The target is the regulatory protein RecX from Pseudomonadaceae. The site is mostly helical, with adjoining loops, and mixes charged and hydrophobic side chains.

Target sequence: MPDQILFKPGNPDDKPVKQQLLEAEARSWIRRGYRTTERLEALKALLREKKRPESNISTLVEEMRRQWLRRGEWLS

The binder is an antibody Fv, numbered sequentially along each chain, and it starts as: VH: EVQLVESGGGLVQPGGSLRLSCAASGFTFSNYLMNWVRQAPGKGLEWVSWIYLNGGRTYYADSVKGRFTISRDNAKNSLSLQMNSLRDEDTAVYYCARTDLESPESGMDVWGQGTTVTVSS VL: DIQMTQSPSSVSASVGDRVTITCRASQGVVFWPAWYQQKPGKAPKFLIYAASKLKSGVPSRFSGSGSGTDFTLTISSLQPEDFATYYCLQDYINSPTFGGGTKVEIK

Folding the sequences together gives this model.
């Protein structure tokens, strides 16, 4: 059962768990108001203070931009 | 070859209506957010409207809200802009453009050559 | 109500010159703006996303920077094919907004 959930034939929208978590985190920051240039710089500073690697921060912010563009799909 | 071709432009009187079309080919149309952008003669670019992949969400510039309606038919690879209550300031070349929501380089990466709308009193 | 102010409206320059174009938003923008190039009679061409990241195939002489409300596009050594009008674009909550454009002309 669990190994079937990670990959389902016939569902082309299934994504690796790592990508699903990245998208969920990105959406969460956007919902919390982190979507202006000023707030995004504050988020980066916060994440650096929490010792997240720079590449990880960059990947998250890029995903946040993509999720903002896609907001019509998920943001109520 | 990825291509967008606008059509339906023409001369119309103020208060009139016109329907623009944009035919897409060479890519999976239903995977793209679609845009209309216009440019008045000798002026800059103005974003007009966009529509999400399944047509469920639409957005409009304030200058056209209530007068223009964007729609898409994914089975026909077609984008449309219904323009009602046309005004002199709507005179422009109208471009359709796609936005790739899957690419990290997201932006309006493919544009048509435009179709001209002239609103003349 | 958001306004995007580009300056200068035009610039006269020679091949090899460094050209800097600015774009200022009346309030903080949603994420970093993009930059587009347009030649007369042609549709715009996408150059830069996220303020500073070059689209694939764009020459390295183009660069973007900025934060808050102030953003710049720089051409480090102007080439003959770079004479065009440049537009910034931001995605503010209600709708995208282009700047007024900057025409780069041969001196």
């Amino acid at each position: 059962m669990p190994d079937q959930i990670l990959f389902k034939p016939g569902n082309p929208d299934d994504k690796p768990v790592k990508q699903q978590l990245l998208e969920a985190e990105a959406r969460s920051w956007i919902r919390r108001g982190y979507r202006t240039t000023e707030r995004l710089e504050a988020l980066k500073a916060l994440l650096r203070e929490k010792k997240r690697p720079e590449s990880n921060i960059s990947t998250l912010v890029e995903e946040m931009r993509r999720q903002w563009l896609r907001r019509g799909e998920w943001l109520s | 070859e990825v291509q967008l071709v606008e059509s339906g432009g023409g001369l119309v009187q103020p208060g009139g209506s016109l329907r623009l079309s944009c035919a897409a080919s060479g890519f999976t149309f239903s995977n793209y957010l679609m845009n209309w952008v216009r440019q008045a003669p000798g002026k800059g670019l103005e974003w007009v409207s966009w529509i999400y992949l399944n047509g469920g969400r639409t957005y409009y510039a304030d200058s056209v809200k209530g007068r223009f309606t964007i729609s898409r038919d994914n089975a026909k690879n077609s984008l449309s802009l219904q323009m009602n209550s046309l005004r002199d300031e709507d005179t422009a070349v109208y471009y359709c453009a796609r936005t790739d929501l899957e690419s990290p380089e997201s932006g309006m990466d493919v544009w048509g050559q435009g179709t001209t709308v002239t609103v003349s009193s | 109500d958001i306004q995007m102010t580009q300056s200068p409206s035009s610039v006269s320059a020679s091949v090899g010159d460094r050209v800097t174009i600015t774009c200022r938003a009346s309030q903080g923008v949603v994420f970093w703006p993009a930059w587009y190039q347009q030649k007369p009679g042609k549709a715009p061409k996408f150059l830069i996303y996220a303020a500073s990241k070059l689209k694939s195939g764009v020459p390295s002489r183009f660069s973007g920077s900025g934060s808050g409300t102030d953003f710049t596009l720089t051409i480090s050594s102007l080439q003959p094919e770079d004479f065009a009008t440049y537009y910034c674009l931001q995605d503010y909550i209600n709708s995208p907004t282009f700047g007024g454009g900057t025409k780069v002309e041969i001196k």

Every structure and outcome here is a computed prediction, untested by experiment. Each variant is built from, and compared with, the best design so far, the incumbent.

What happens to affinity with E to Q at heavy position 102 and Y to G at light position 92? The starting design has no reliable pose from which to read their old contacts. Predicted affinity rises, and this variant becomes the incumbent. Heavy Q102 grazes target Q4 and I5, and light G92 brushes target W68. Such faint contacts explain little; removing bulk or charge may help, but neither substitution is isolated.

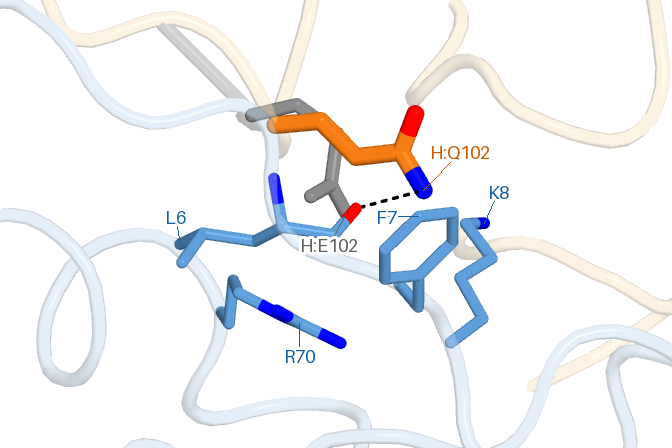
Heavy E to Q at 102, with the old side chain gray, the new one orange, and target L6, F7, K8 and R70 blue. Dashes in these pictures mark polar contacts in a single prediction; the text counts only contacts that most of the models share.

Assume R to Q at heavy position 57, where arginine rests against target G72 and hydrogen-bonds to the backbone of target L75. Is binding predicted to drop? Yes, and the incumbent stays. Glutamine keeps the G72 contact but loses the bond, probably for lack of reach. New contacts elsewhere with target R65 and K44 do not compensate.

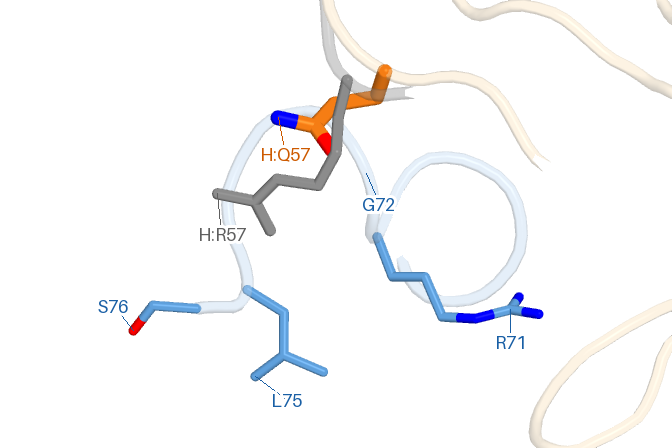
Heavy R to Q at 57, with target R71, G72, L75 and S76.

Heavy Y52, in CDR-H2, hydrogen-bonds to the backbone of target L69 and lies against target R70 and G72. Weaker or stronger: the binder with Y to F at this position? Far weaker, as modelled, with no dependable pose. Phenylalanine lacks only the hydroxyl, which suggests that its hydrogen bond anchors the loop.

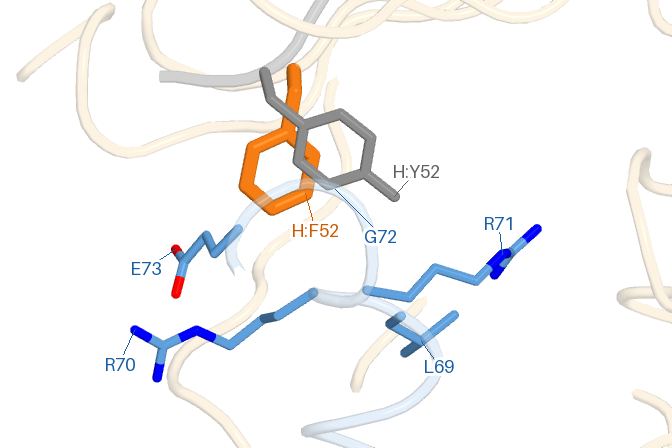
Heavy Y to F at 52, with target L69 through E73.

Light F31, in CDR-L1, nestles among target R35, L40, M64, R65 and W68. Any binding penalty from F to V here? Yes, a large predicted penalty, and the binder can no longer be placed with confidence. Valine is hydrophobic too, but probably too short to fill the ring's space.

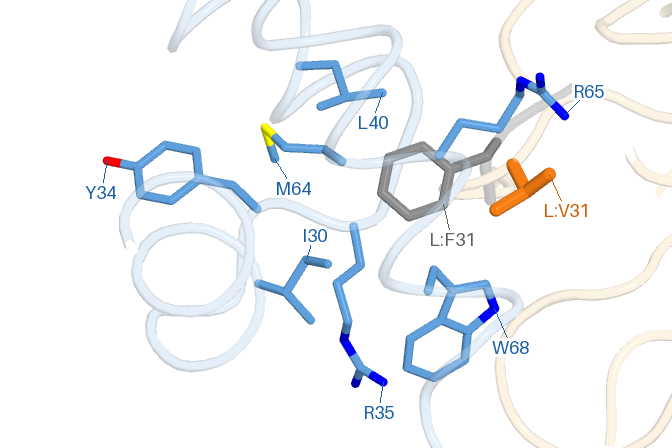
Light F to V at 31, overlaid on the incumbent's pose, with target R35, L40, M64, R65 and W68.

Would you expect an improvement from Y to F at heavy position 52, V to T at light position 30 and W to F at light position 32? The tyrosine bonds to target L69, the valine grazes target R35 and T36, and the tryptophan grazes target T37 and K44. The prediction is a long step backward, without a settled pose. The missing hydroxyl could suffice, so we learn little about the light substitutions.

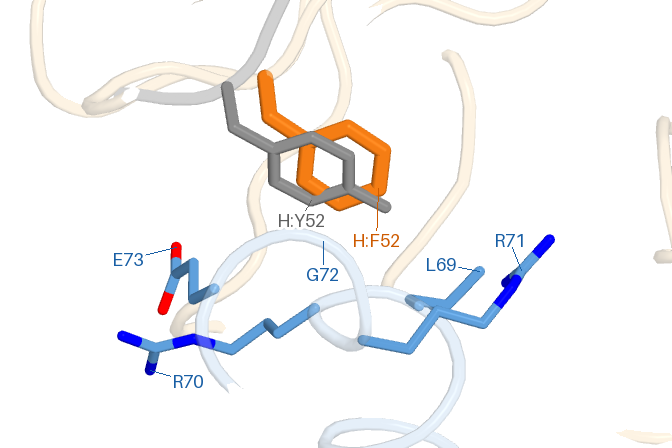
Heavy Y to F at 52, with target L69 through E73.

How does affinity respond to S to F at heavy position 30, Y to K at heavy position 52 and Y to I at light position 49? The serine has no steady contact, heavy Y52 holds the target backbone, and light Y49, in the framework, skims target R65. Computed affinity falls steeply, and the pose is uncertain. Losing heavy Y52 is a plausible cause, though the others may contribute.

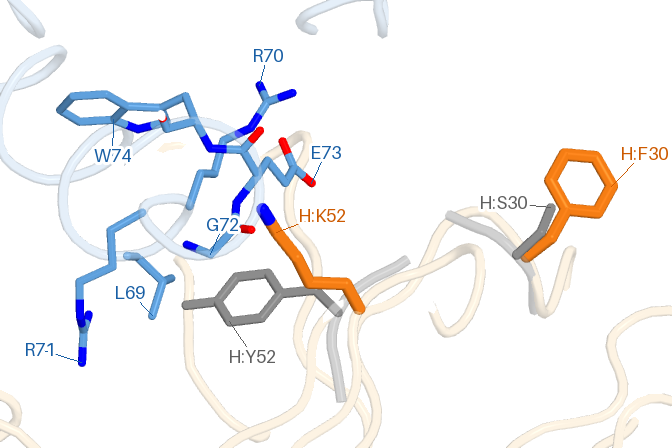
Heavy Y to K at 52 and S to F at 30, overlaid on the incumbent's pose, with target L69 through W74.

Suppose the heavy chain takes W to F at position 50, Y to W at position 52 and R to Q at position 57. W50 leans on target L69, while the other two bond to the target backbone. Is binding predicted to drop? Yes, though a pose survives. Heavy W52 lies along target R70, R71 and G72, but heavy F50 and Q57 only brush R71 and G72, respectively. The light chain gains contacts while heavy Y59 loses target G72. Both bonds to the backbone are gone, which may explain the decline.

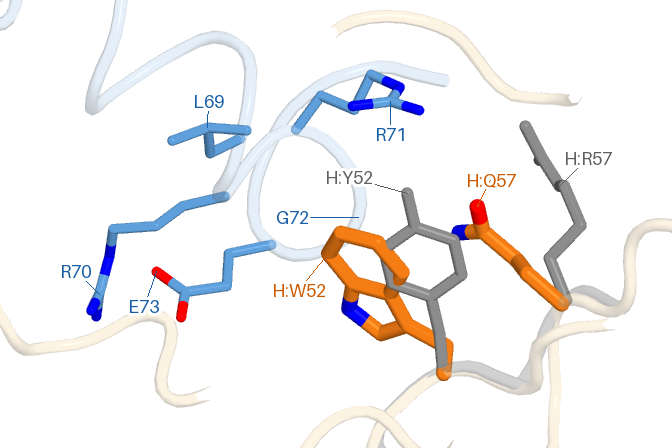
Heavy Y to W at 52 and R to Q at 57, the old binder overlaid on the new pose, with target L69 through E73.

Light V29 shares a backbone hydrogen bond with target T37, and light G92 just reaches target W68. Weaker or stronger: V to T at position 29 with G to P at position 92? Weaker in the prediction, with no trustworthy pose. Proline may restrict CDR-L3, but threonine's share is unknown.

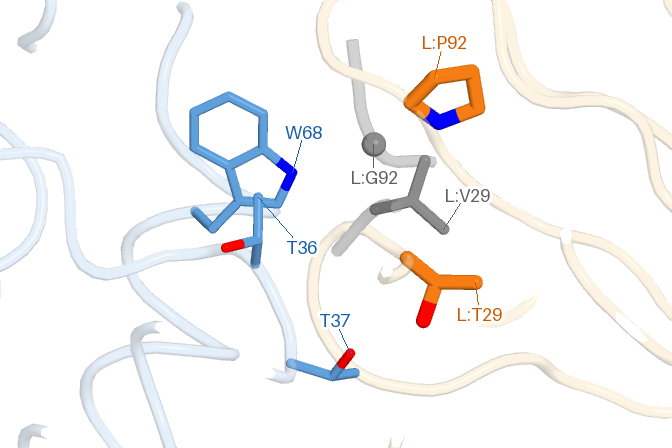
Light V to T at 29 and G to P at 92, with target T36, T37 and W68.

Is there a cost to L to Q at heavy position 101, V to D at light position 30 and F to E at light position 31? The leucine sits against target L69 and R70, the valine skims target R35 and T36, and the phenylalanine occupies the patch around target M64. Yes, the modelled cost is large, and no clear pose emerges. Polar replacements probably forfeit hydrophobic contact, and burying a charge is expensive.

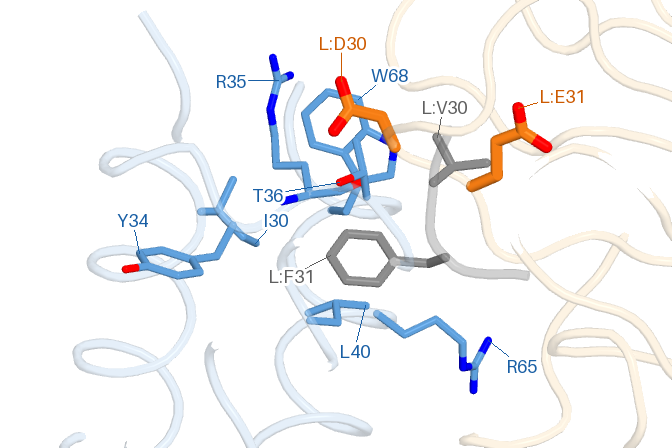
Light F to E at 31 and V to D at 30, overlaid on the incumbent's pose, with target R35, T36, L40, R65 and W68.

Can you tell whether Y to F at heavy position 52 with Q to E at heavy position 102 improves on the incumbent? The tyrosine bonds to target L69, and the glutamine grazes target Q4 and I5. It is a predicted step backward, with an uncertain pose. The lost hydroxyl is again suspect, though contacts cannot explain why the drop is milder than with phenylalanine alone.

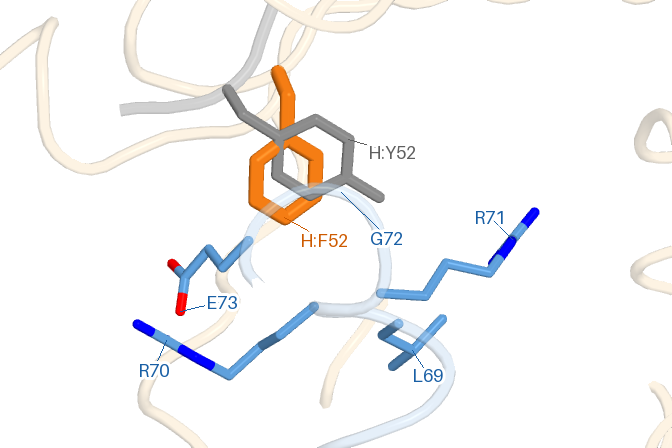
Heavy Y to F at 52, with target L69 through E73.

What happens to affinity with G to E at light position 92, where glycine lightly touches target W68? Predicted affinity falls sharply, leaving no reliable pose. Designs with tyrosine or proline here also lack one, so this position seems to need glycine's small size or backbone freedom.

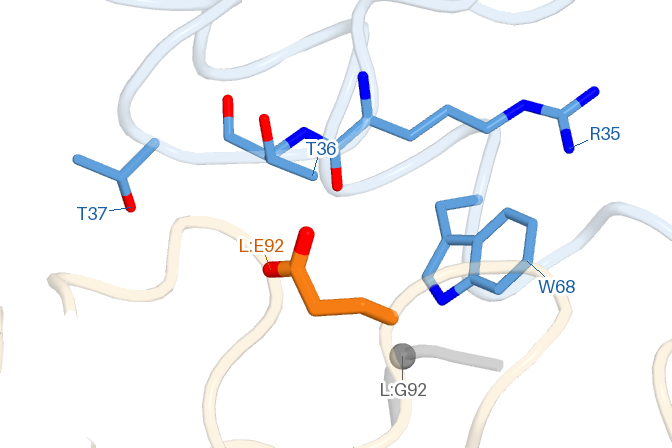
Light G to E at 92, with target R35, T36, T37 and W68.

Assume S to G at light position 95, a CDR-L3 residue with no steady target contact. Is binding predicted to drop? No, it is predicted to rise greatly, giving a new incumbent. The glycine itself only grazes target R71, but the backbone of light G92 now hydrogen-bonds to that arginine. Target R65 gains a hydrogen bond from heavy S106 and contact with light W32. The benefit is probably indirect, with a more pliable loop letting the interface settle.

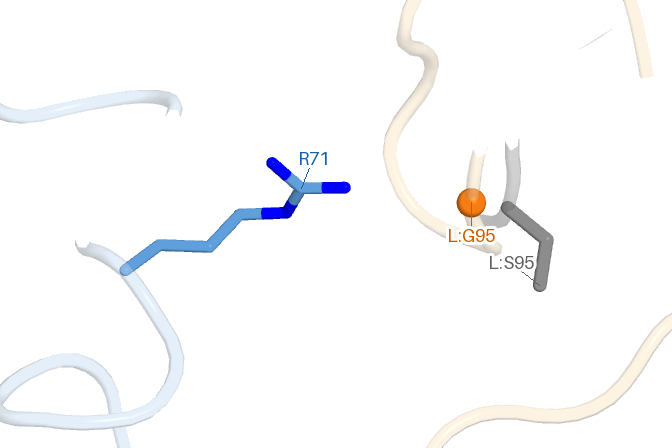
Light S to G at 95, with target R71.

Heavy Y52 now bonds to the backbones of target L69 and G72, and light G92 to target R71. Weaker or stronger: Y to F at heavy position 52 with G to L at light position 92? Far weaker, by computation, and without a convincing pose. Both positions have proved sensitive separately, so either substitution could be responsible.

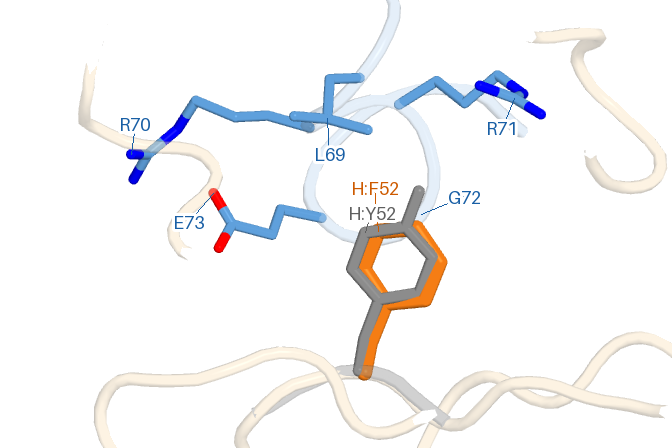
Heavy Y to F at 52, overlaid on the incumbent's pose, with target L69 through E73.

Any penalty from Y to M at heavy position 59 with D to Y at light position 91? Heavy Y59 covers target G72, while light D91 forms a salt bridge with target R71 and a backbone hydrogen bond to target W68. Yes, a large one is predicted. Light Y91 keeps the backbone bond and meets target L69, but the salt bridge disappears, and heavy M59 only skims R71. Heavy W50 and L101 lose interactions, despite new backbone bonds elsewhere. Trading the arginine's charged partner for a bulky ring may be the trouble, though that substitution is not isolated.

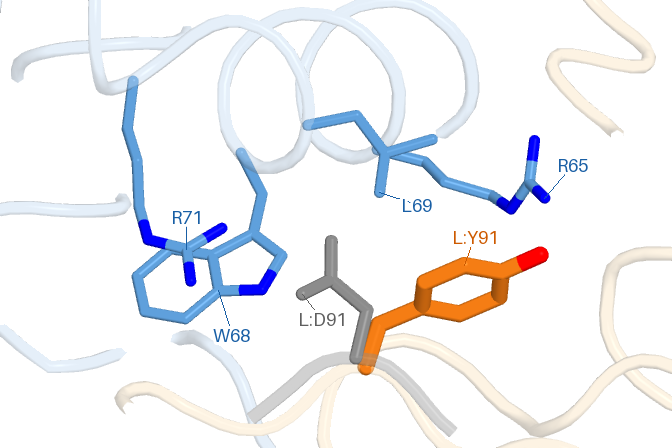
Light D to Y at 91, with target R65, W68, L69 and R71.

Would you expect an improvement from V to I at position 29, K to R at position 53 and I to E at position 93, all in the light chain? The valine has its backbone bond with target T37, the lysine a salt bridge with target E62, and the isoleucine contact with target W68. Yes, an improvement is predicted, and this variant becomes the incumbent. Light E93 still lies against W68 and adds a salt bridge to target R35. Light R53 keeps the E62 bridge but approaches the like charge of target R65. Light I29 merely brushes target R35 through T37, and heavy W50 loses contact with target R71. The added salt bridge is a plausible reason, but the credit belongs to the set.

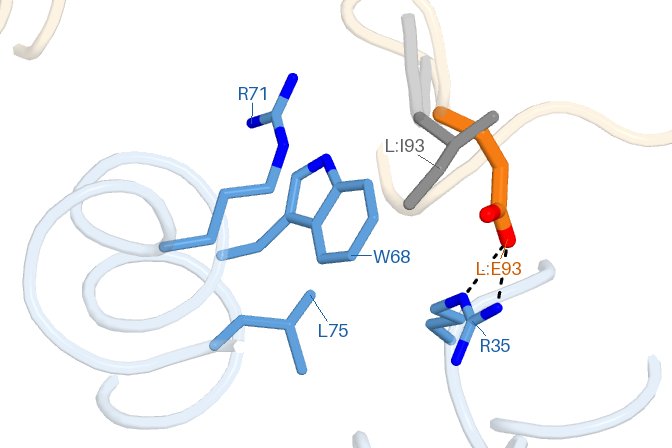
Light I to E at 93, with target R35, W68, R71 and L75.

That variant is the best overall, predicted to bind far better than the start. It carries heavy Q102 and light I29, R53, G92, E93 and G95: VH: EVQLVESGGGLVQPGGSLRLSCAASGFTFSNYLMNWVRQAPGKGLEWVSWIYLNGGRTYYADSVKGRFTISRDNAKNSLSLQMNSLRDEDTAVYYCARTDLQSPESGMDVWGQGTTVTVSS VL: DIQMTQSPSSVSASVGDRVTITCRASQGIVFWPAWYQQKPGKAPKFLIYAASRLKSGVPSRFSGSGSGTDFTLTISSLQPEDFATYYCLQDGENGPTFGGGTKVEIK

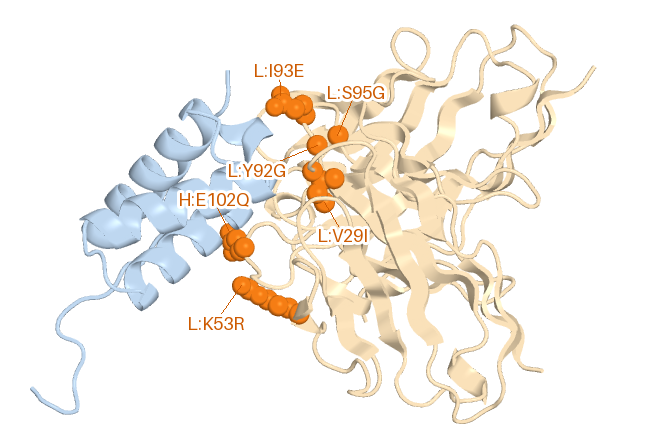
The final complex, with the target pale blue, the binder pale orange, and side chains that differ from the start as orange spheres.

So what does RecX want from a binder? The predictions favor two aromatic anchors: phenylalanine at light 31, among target L40, M64 and W68, and tyrosine at heavy 52, offering its hydroxyl to the target backbone. They favor a long arginine at heavy 57 to reach target L75, and glycines at light 92 and 95 near target R71. With less direct evidence, they favor hydrophobic heavy W50 and L101 against target L69, acidic residues at light 91 and 93 for target R71 and R35, and a basic residue at light 53 for target E62. They argue against removing the hydroxyl at heavy 52, shrinking or charging light 31, and adding a side chain at light 92.